The target is a DUF1844 domain-containing protein from unclassified Deltaproteobacteria, possibly a single domain of it.

Target sequence: MGKGPPSLGAPRFLDLVHSLQMGAMVGLGMIQGPGGKRPPVDLPGAKDAIDLLGVLQEKTKGNLTKEEEDVLREGLYHLRMGYMALMNAPPAGHEKGGNQR

Starting minibinder: SSELEEILRRLLSYLRAQGLSQEEAEEPVLRFFLWMVKMQLLYEAGSSGGGSFRFLSDEERERLERRQGELAAELRRAFRRIRAAAA

The two are predicted to dock like this:
């Protein structure tokens, strides 16, 4: 079995994790694009990415380096908090979900 | 920054609804934004390194720490404004 370069081969899992975390952050409206445009909030898409990160955490349990485990755990903590906060935004003046405003 | 304050208010409101005091809620919110800066910098570093994830160099880590310190100060000022507006 071949060994790839440590920095290029070893962190491919973190490439996947970071892509999902960034996708979730975009769905939560927490990241603004170049030029100041804010993408529309997409809570269902963010939830899907967060749920997939949770599946990855469970399926890789015991098989991650400490750094990989910490990145995944920390990201899930923050993304879940952000998701729950947006799902439970004050009813007066929903920015989305409700429609008009 | 008014956009930042709105996001801060929503996060604080959620955590306060979970039973945290204003002061208790400010710490998780602060940590959330510091985490976001780290993730953005890691993403940028990966993009510069050929699109693959890599950990930060010592120089990049020092730059991250400086940016996080500046952001923390800005967030603490925003928290004070939010507390004053709620009084």
């Amino acid at each position: 079995m071949g060994k790839g370069p440590p920095s290029l081969g070893a962190p491919r899992f973190l490439d996947l994790v970071h892509s999902l975390q960034m996708g979730a952050m975009v769905g939560l409206g927490m990241i603004q694009g170049p030029g100041g445009k804010r993408p529309p909030v997409d809570l269902p898409g963010a939830k899907d990415a967060i749920d997939l990160l949770g599946v990855l955490q469970e399926k890789t349990k015991g098989n991650l380096t400490k750094e990989e485990e910490d990145v995944l755990r920390e990201g899930l903590y923050h993304l879940r908090m952000g998701y729950m906060a947006l799902m439970n935004a004050p009813p007066a003046g929903h920015e989305k979900g409700g429609n008009q405003r | 920054s008014s956009e930042l304050e709105e996001i801060l208010r929503r996060l604080l409101s959620y955590l306060r609804a979970q039973g945290l005091s204003q002061e208790e809620a400010e710490e998780p919110v602060l940590r959330f934004f510091l985490w976001m800066v780290k993730m953005q910098l890691l993403y940028e570093a990966g993009s510069s390194g050929g699109g693959s994830f890599r950990f930060l160099s010592d120089e990049e880590r020092e730059r991250l720490e400086r940016r996080q310190g500046e952001l923390a100060a800005e967030l603490r000022r925003a928290f004070r404004r939010i507390r004053a507006a709620a009084a």

Every structure and outcome here is a computational prediction, and none has been confirmed by experiment.

## Step 1: S13G+W35T

S13G+W35T is predicted to be strongly deleterious, leaving no reliably placed complex. Ser13, in the binder's first helix, only grazes target Pro90, whereas Trp35, in the second, lies against target Met25, Glu74, Gly75, His78 and Leu79. Losing that broad ring is the likelier cause, though glycine may also weaken the helix, and the two mutations are not separated.

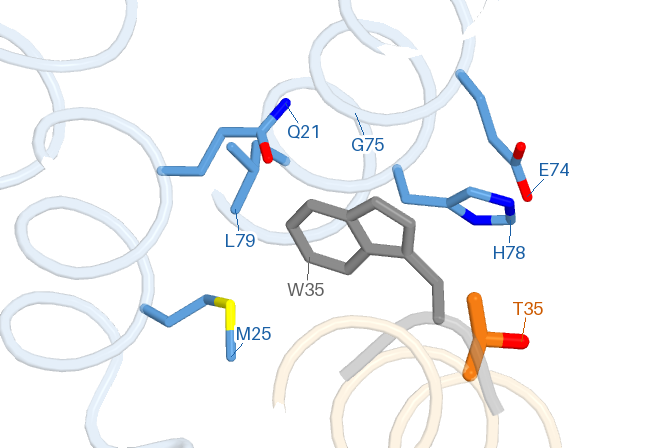
W35T near target Met25, Glu74, His78 and Leu79, with the old side chain gray, the new one orange and target residues blue. Only one of the repeated predictions is pictured each time, with dashes for its possible hydrogen bonds; only those that persist from model to model count as bonds in the text.

## Step 2: Y14E

Y14E scores far below the baseline, and the binder's placement becomes uncertain. Tyr14, in the first helix, covers target Met84 and Ala85. Glutamate offers a charge in place of a flat ring, which probably suits this nonpolar patch poorly.

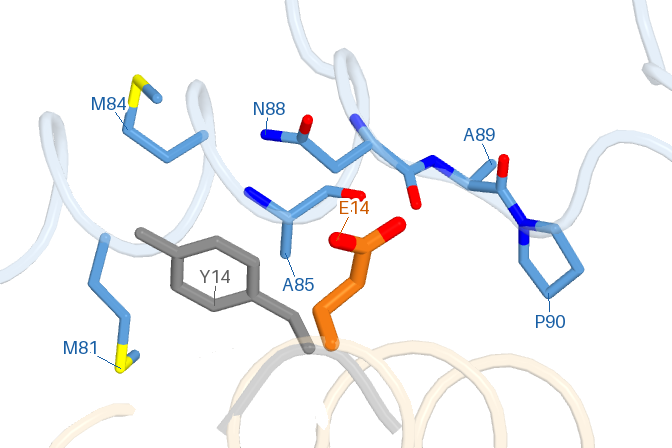
Y14E, laid onto the earlier pose, near target Met81, Met84 and Ala85.

## Step 3: F32Y+F53Y

F32Y+F53Y is a predicted loss. In the second helix, Tyr32 keeps the phenylalanine's contacts with target Met30, His78 and Met81 and adds Gly82. In the binder's loop, Phe53 rests on target Leu14, Asp15 and His18, with a backbone hydrogen bond to Asp15, while Tyr53 merely brushes Ser19. The lost loop contacts could explain the result, but so could a hydroxyl in the largely nonpolar site around position 32.

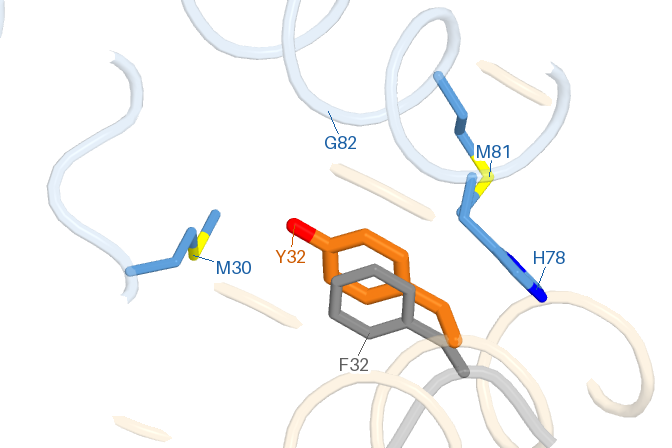
F32Y among target Met30, His78, Met81 and Gly82.

## Step 4: L8V

L8V is predicted to be beneficial and becomes the baseline. Neither residue at this first-helix position makes consistent contact with the target. Binder Met39 gains contact with target Met25, but it also does so in the unsuccessful step 3. The contacts do not explain the gain, which may arise within the binder's own fold.

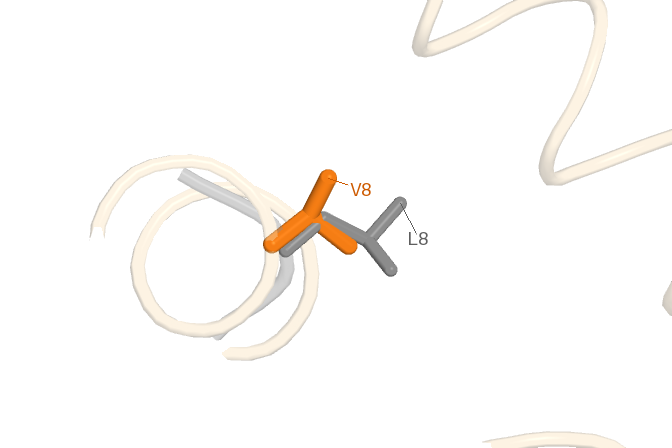
L8V, with no target residue close enough to be drawn.

## Step 5: F53V

F53V is predicted to diminish binding sharply, and no dependable binding mode emerges. In this baseline, Phe53 in the loop leans on target His18. Valine is shorter and branches near the backbone, so it may fail to hold the loop in this particular arrangement.

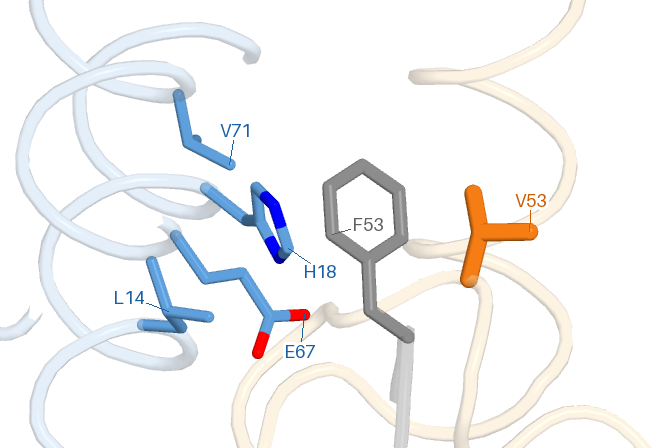
F53V, laid onto the earlier pose, near target Leu14, His18, Glu67 and Val71.

## Step 6: W35F

W35F is predicted to be neutral, so Trp35 stays. Phenylalanine retains target Met25, Gly75, His78 and Leu79 and exchanges Glu74 for Gln21. Nearby, binder Phe32 adds target Met25 and Gly82, and binder Pro28 reaches target Tyr77. A smaller nonpolar ring seems sufficient here, perhaps because its neighbors compensate.

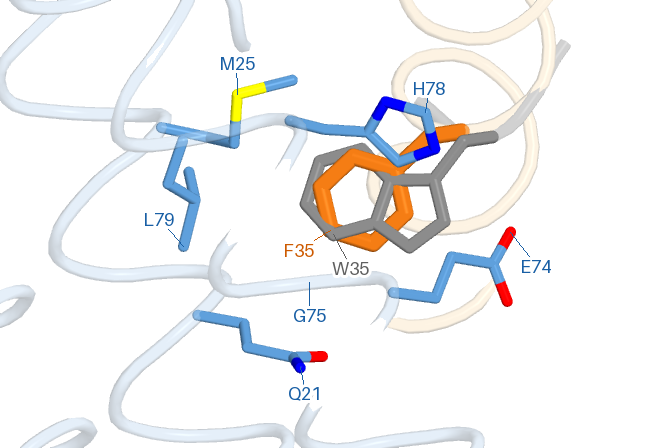
W35F among target Gln21, Met25, Glu74, Gly75, His78 and Leu79.

## Step 7: Y43K

Y43K brings a large predicted loss. Like the tyrosine, lysine at this second-helix position contacts target Met22, but binder Leu11 loses target Ala85 at the far end of the interface. A flexible, charged chain probably covers methionine less well than a ring, although the modest contact changes do not fully explain so large a drop.

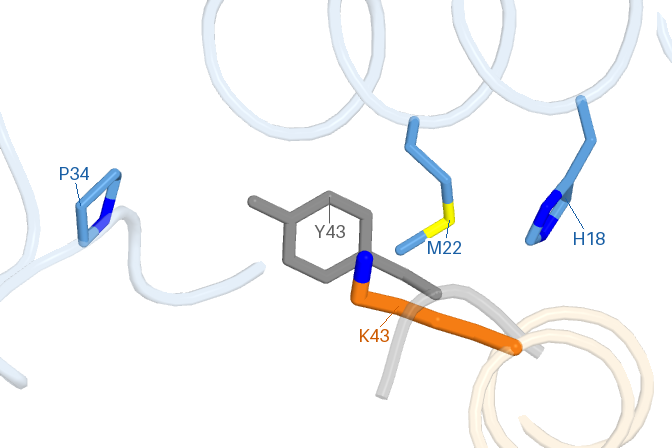
Y43K near target His18, Met22 and Pro34.

## Step 8: L11S

L11S is predicted to be highly deleterious, with no convincing docked arrangement. Leu11 projects from the first helix onto target Met81 and Ala85. Small, polar serine would leave that hydrophobic surface poorly covered, which suggests that the leucine is an anchor.

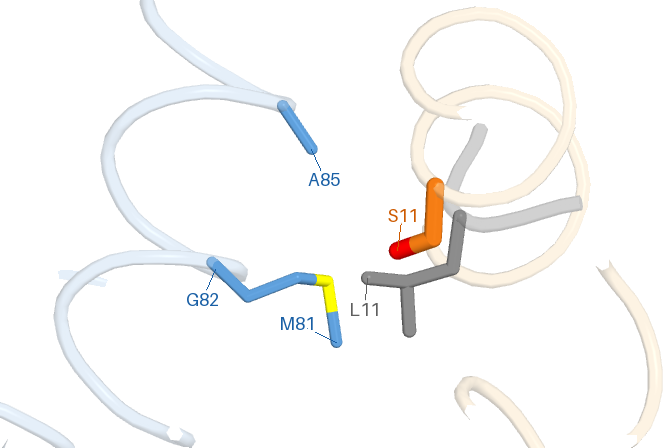
L11S near target Met81, Gly82 and Ala85.

## Step 9: L42Y+F53T

L42Y+F53T scores about level with the baseline and is not kept. Leu42, in the second helix, skims target His18 and Phe53 rests on it, while neither replacement keeps a consistent target contact. The binder instead shifts, forming backbone hydrogen bonds from its Met39 to target His18 and its Gly49 to target Asp15, plus a hydrogen bond from its Ser52 to target Glu67. These may offset the lost ring, so Phe53 appears dispensable in at least one other pose.

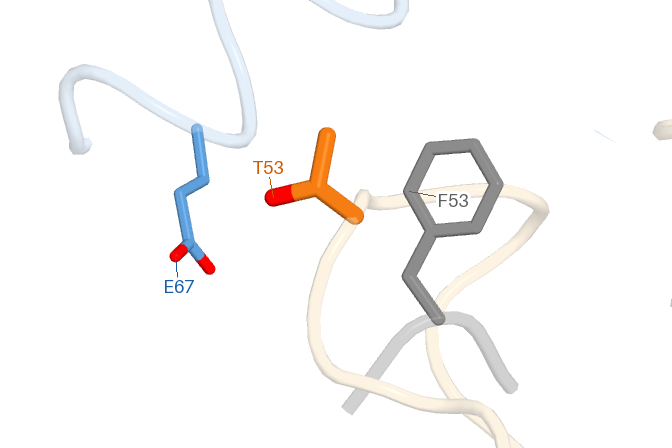
F53T near target Glu67, with the old binder laid onto the new pose.

## Step 10: L42N

L42N is predicted to diminish binding. Asparagine touches target His18 as lightly as leucine does, and binder Phe55 gains contact with target Leu14, so the contacts offer no clear cause. Asparagine is polar and a poor helix former, and may support this part of the binder less well.

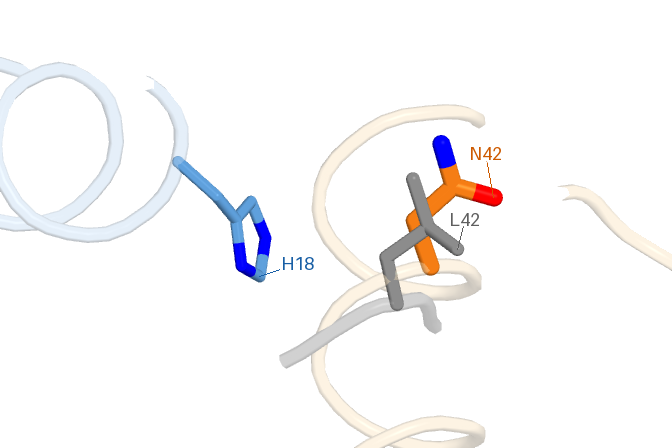
L42N beside target His18.

## Step 11: L11R

L11R scores far below the baseline. Leucine's firm contact with target Met81 and Ala85 gives way to glancing contacts with Met30, His78, Met81 and Gly82. Binder Ile7 also loses target Met30, and binder Phe32 loses target Met81, despite new contacts at target Ile31 and Gln32. Together with serine, this suggests that position 11 needs a well-fitting hydrophobic side chain.

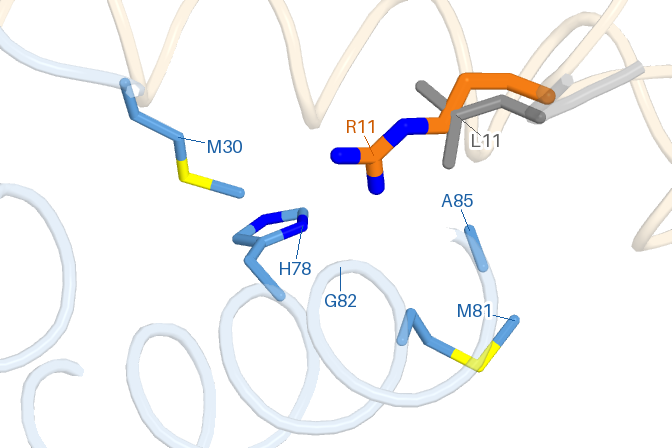
L11R among target Met30, His78, Met81, Gly82 and Ala85.

## Step 12: F32Y+W35Y

F32Y+W35Y is a large predicted loss. Tyr32 again adds target Gly82 to the existing contacts. Tyr35 hydrogen-bonds to target Gln21 and keeps Met25, Gly75 and His78, but gives up Glu74 and Leu79, while binder Leu11 loses target Ala85. Since phenylalanine is tolerated at 35, burying hydroxyls is a plausible cost, though neither mutation is tested alone.

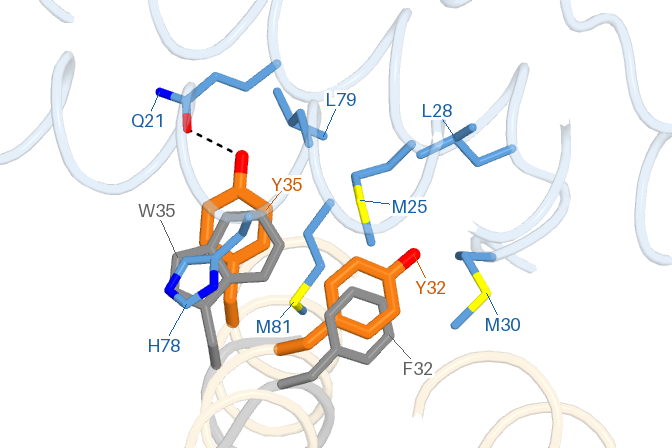
W35Y and F32Y near target Gln21, Met25, Met30, His78, Leu79 and Met81.

## Step 13: F32M+W35F

F32M+W35F is predicted to be deleterious. Met32 still meets target Met30, His78 and Met81, but Phe35 holds only Glu74, Gly75 and His78, lacking the tryptophan's reach to Met25 and Leu79. New hydrogen bonds from binder Arg10 and Gln40 to the target backbone do not rescue it. W35F alone is neutral, which points to F32M, by itself or in combination: the smaller ring at 35 may depend on a rigid neighbor.

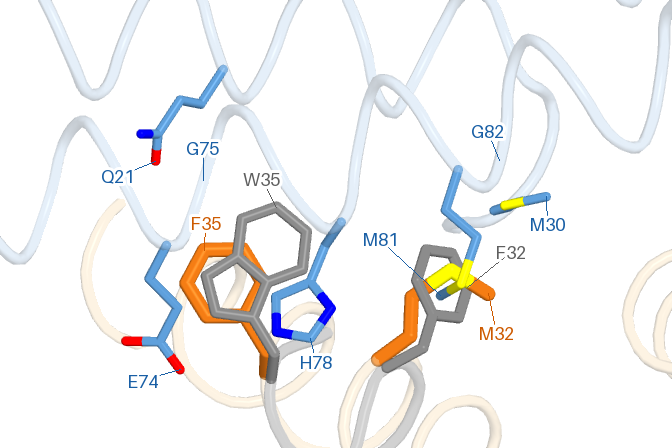
W35F and F32M near target Met30, Glu74, Gly75, His78 and Met81.

## Step 14: Y14F

Y14F scores below the baseline. Phenylalanine keeps target Met84 and Ala85 and even adds Met81, so the contacts do not account for the loss. It is milder than with glutamate, suggesting that the ring does much of the work while the hydroxyl contributes something, perhaps by facing solvent.

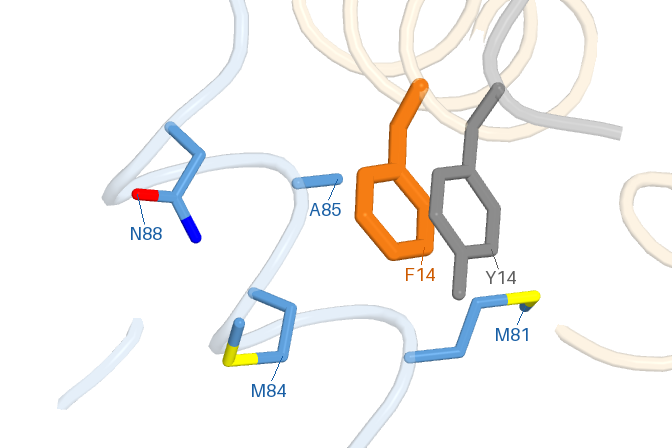
Y14F near target Met81, Met84, Ala85 and Asn88.

## Step 15: M39D

M39D is a predicted loss. Met39, in the second helix, lies against target Met25. Aspartate keeps that contact and adds hydrogen bonds to target His18 and Gln21 as the binder shifts. Those bonds probably fail to repay the cost of partly burying a charge beside methionine.

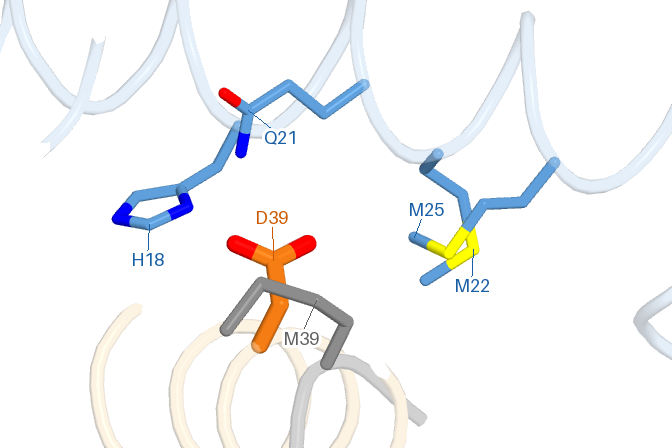
M39D among target His18, Gln21, Met22 and Met25.

## Step 16: I7L

I7L is predicted to boost binding and joins L8V in the baseline. Both side chains contact target Met30 from the first helix. Elsewhere, binder Phe32 gains target Gly82, binder Tyr43 gains target Ile31, and binder Gln40 hydrogen-bonds to the backbone of target Gln32, while binder Met39 loses target Met25. Removing isoleucine's branch near the backbone may let the binder settle better against the target loop carrying Met30.

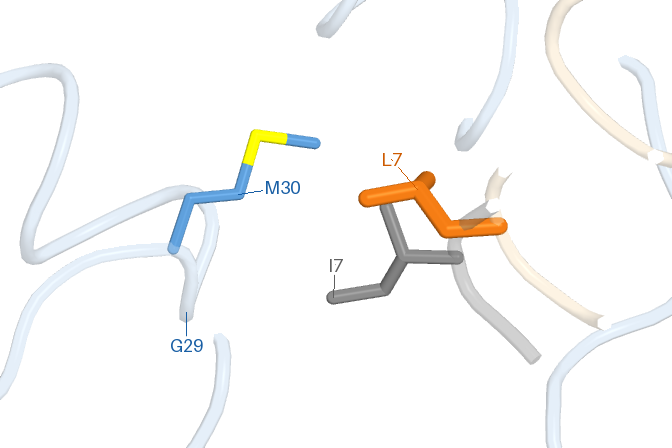
I7L beside target Gly29 and Met30.

## Step 17: F32R+F53Y

F32R+F53Y is predicted to be severely deleterious, and the complex can no longer be placed with confidence. The mutations replace Phe32, seated among target Met30, His78, Met81 and Gly82, and Phe53, against target His18. A charge in the mostly nonpolar central site is the likelier problem, but F53Y also features in the loss at step 3 and may share responsibility.

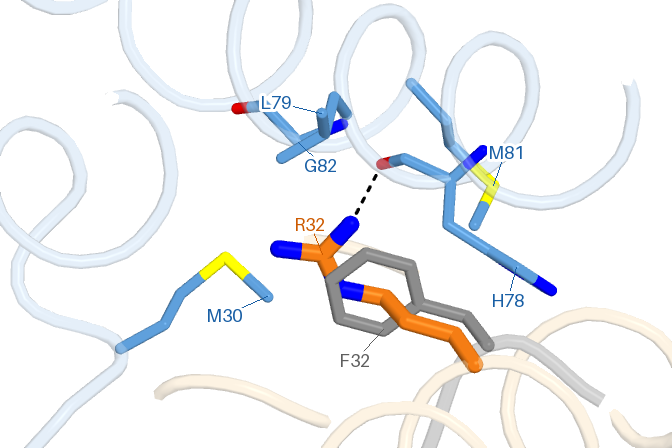
F32R among target Met30, His78, Leu79, Met81 and Gly82.

## Step 18: L42A

L42A scores below the baseline. Leu42 now brushes target Met22, while alanine makes no lasting target contact. Binder Phe32, Met39 and Gln40 lose target Gly82, Met22 and Gln32, respectively, although binder Tyr43 gains target His18 and binder Phe53 gains target Val71. Alanine favors helices, so its loss alongside asparagine's suggests that bulk here supports neighboring residues.

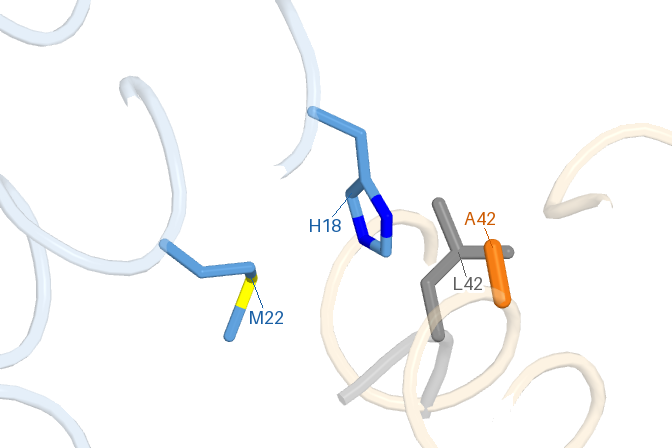
L42A near target His18 and Met22.

## Step 19: L7D+K38E

L7D+K38E is a predicted gain and is carried forward. Asp7 preserves the contact with target Met30 and adds a salt bridge to target Arg38, which binder Glu3 also engages. In the second helix, binder Lys38 no longer has its starting salt bridge to target Glu74, and Glu38 makes no consistent target contact either. Binder Met39 moves from target Met22 back to Met25, and binder Tyr43 loses target Ile31. The new charge pair is an appealing explanation, but neither mutation is isolated.

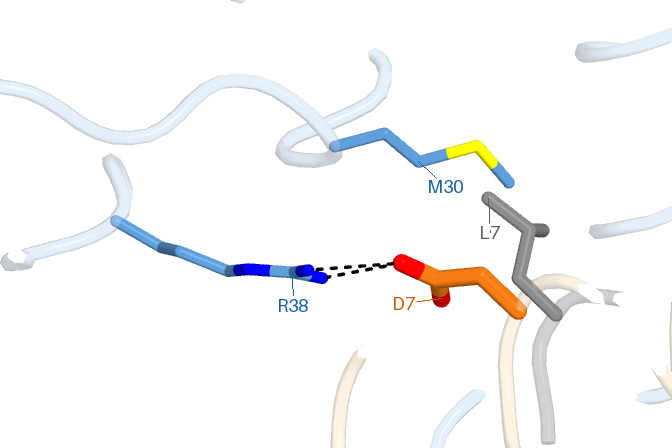
L7D beside target Met30 and Arg38.

## The resulting design

The best design carries I7D+L8V+K38E relative to the start. It scores far above that design, and its interface is predicted with confidence.

Final sequence: SSELEEDVRRLLSYLRAQGLSQEEAEEPVLRFFLWMVEMQLLYEAGSSGGGSFRFLSDEERERLERRQGELAAELRRAFRRIRAAAA

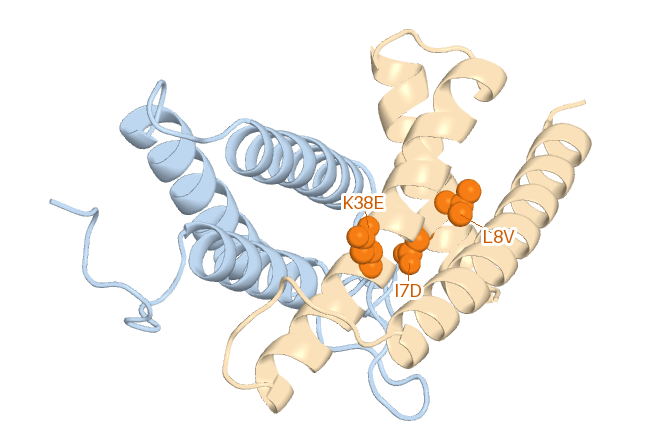
The final complex, with the target pale blue, the binder pale orange and side chains that differ from the start as orange spheres.

## What this target wants

The predictions favor hydrophobic coverage of the target's methionine-rich helical face. From the binder's first helix, Leu11 and Tyr14 cover target Met81, Met84 and Ala85, supported by Leu15. From the second, Phe32 sits among target Met30, His78, Met81 and Gly82, and Trp35 spans target Met25 to Leu79. The preferred side chains are leucine at 11, tyrosine at 14, phenylalanine at 32, and tryptophan or phenylalanine at 35. Binder Met36, Met39 and Tyr43 extend the coverage over target Met25 and Met22.

Polar contacts are favored at the rim. Binder Glu3 and Asp7 pair with target Arg38, binder Arg54 pairs with target Glu67, and binder Arg10 and Gln40 bond to the target backbone at Ala89 and Gln32. Residues with little direct contact matter too: valine is preferred to leucine at 8, and a bulky side chain at 42. Phe53, against target Asp15 and His18, is the safest choice in the loop unless the pose changes.

The predictions argue against charges at binder positions 11, 14, 39 and 43, and against small side chains at 11 and 42. From paired mutations only, they also discourage tyrosine, methionine or arginine at 32, and threonine or tyrosine at 35. Extra hydrogen bonds do not reliably improve predicted binding when they come at the expense of the nonpolar center.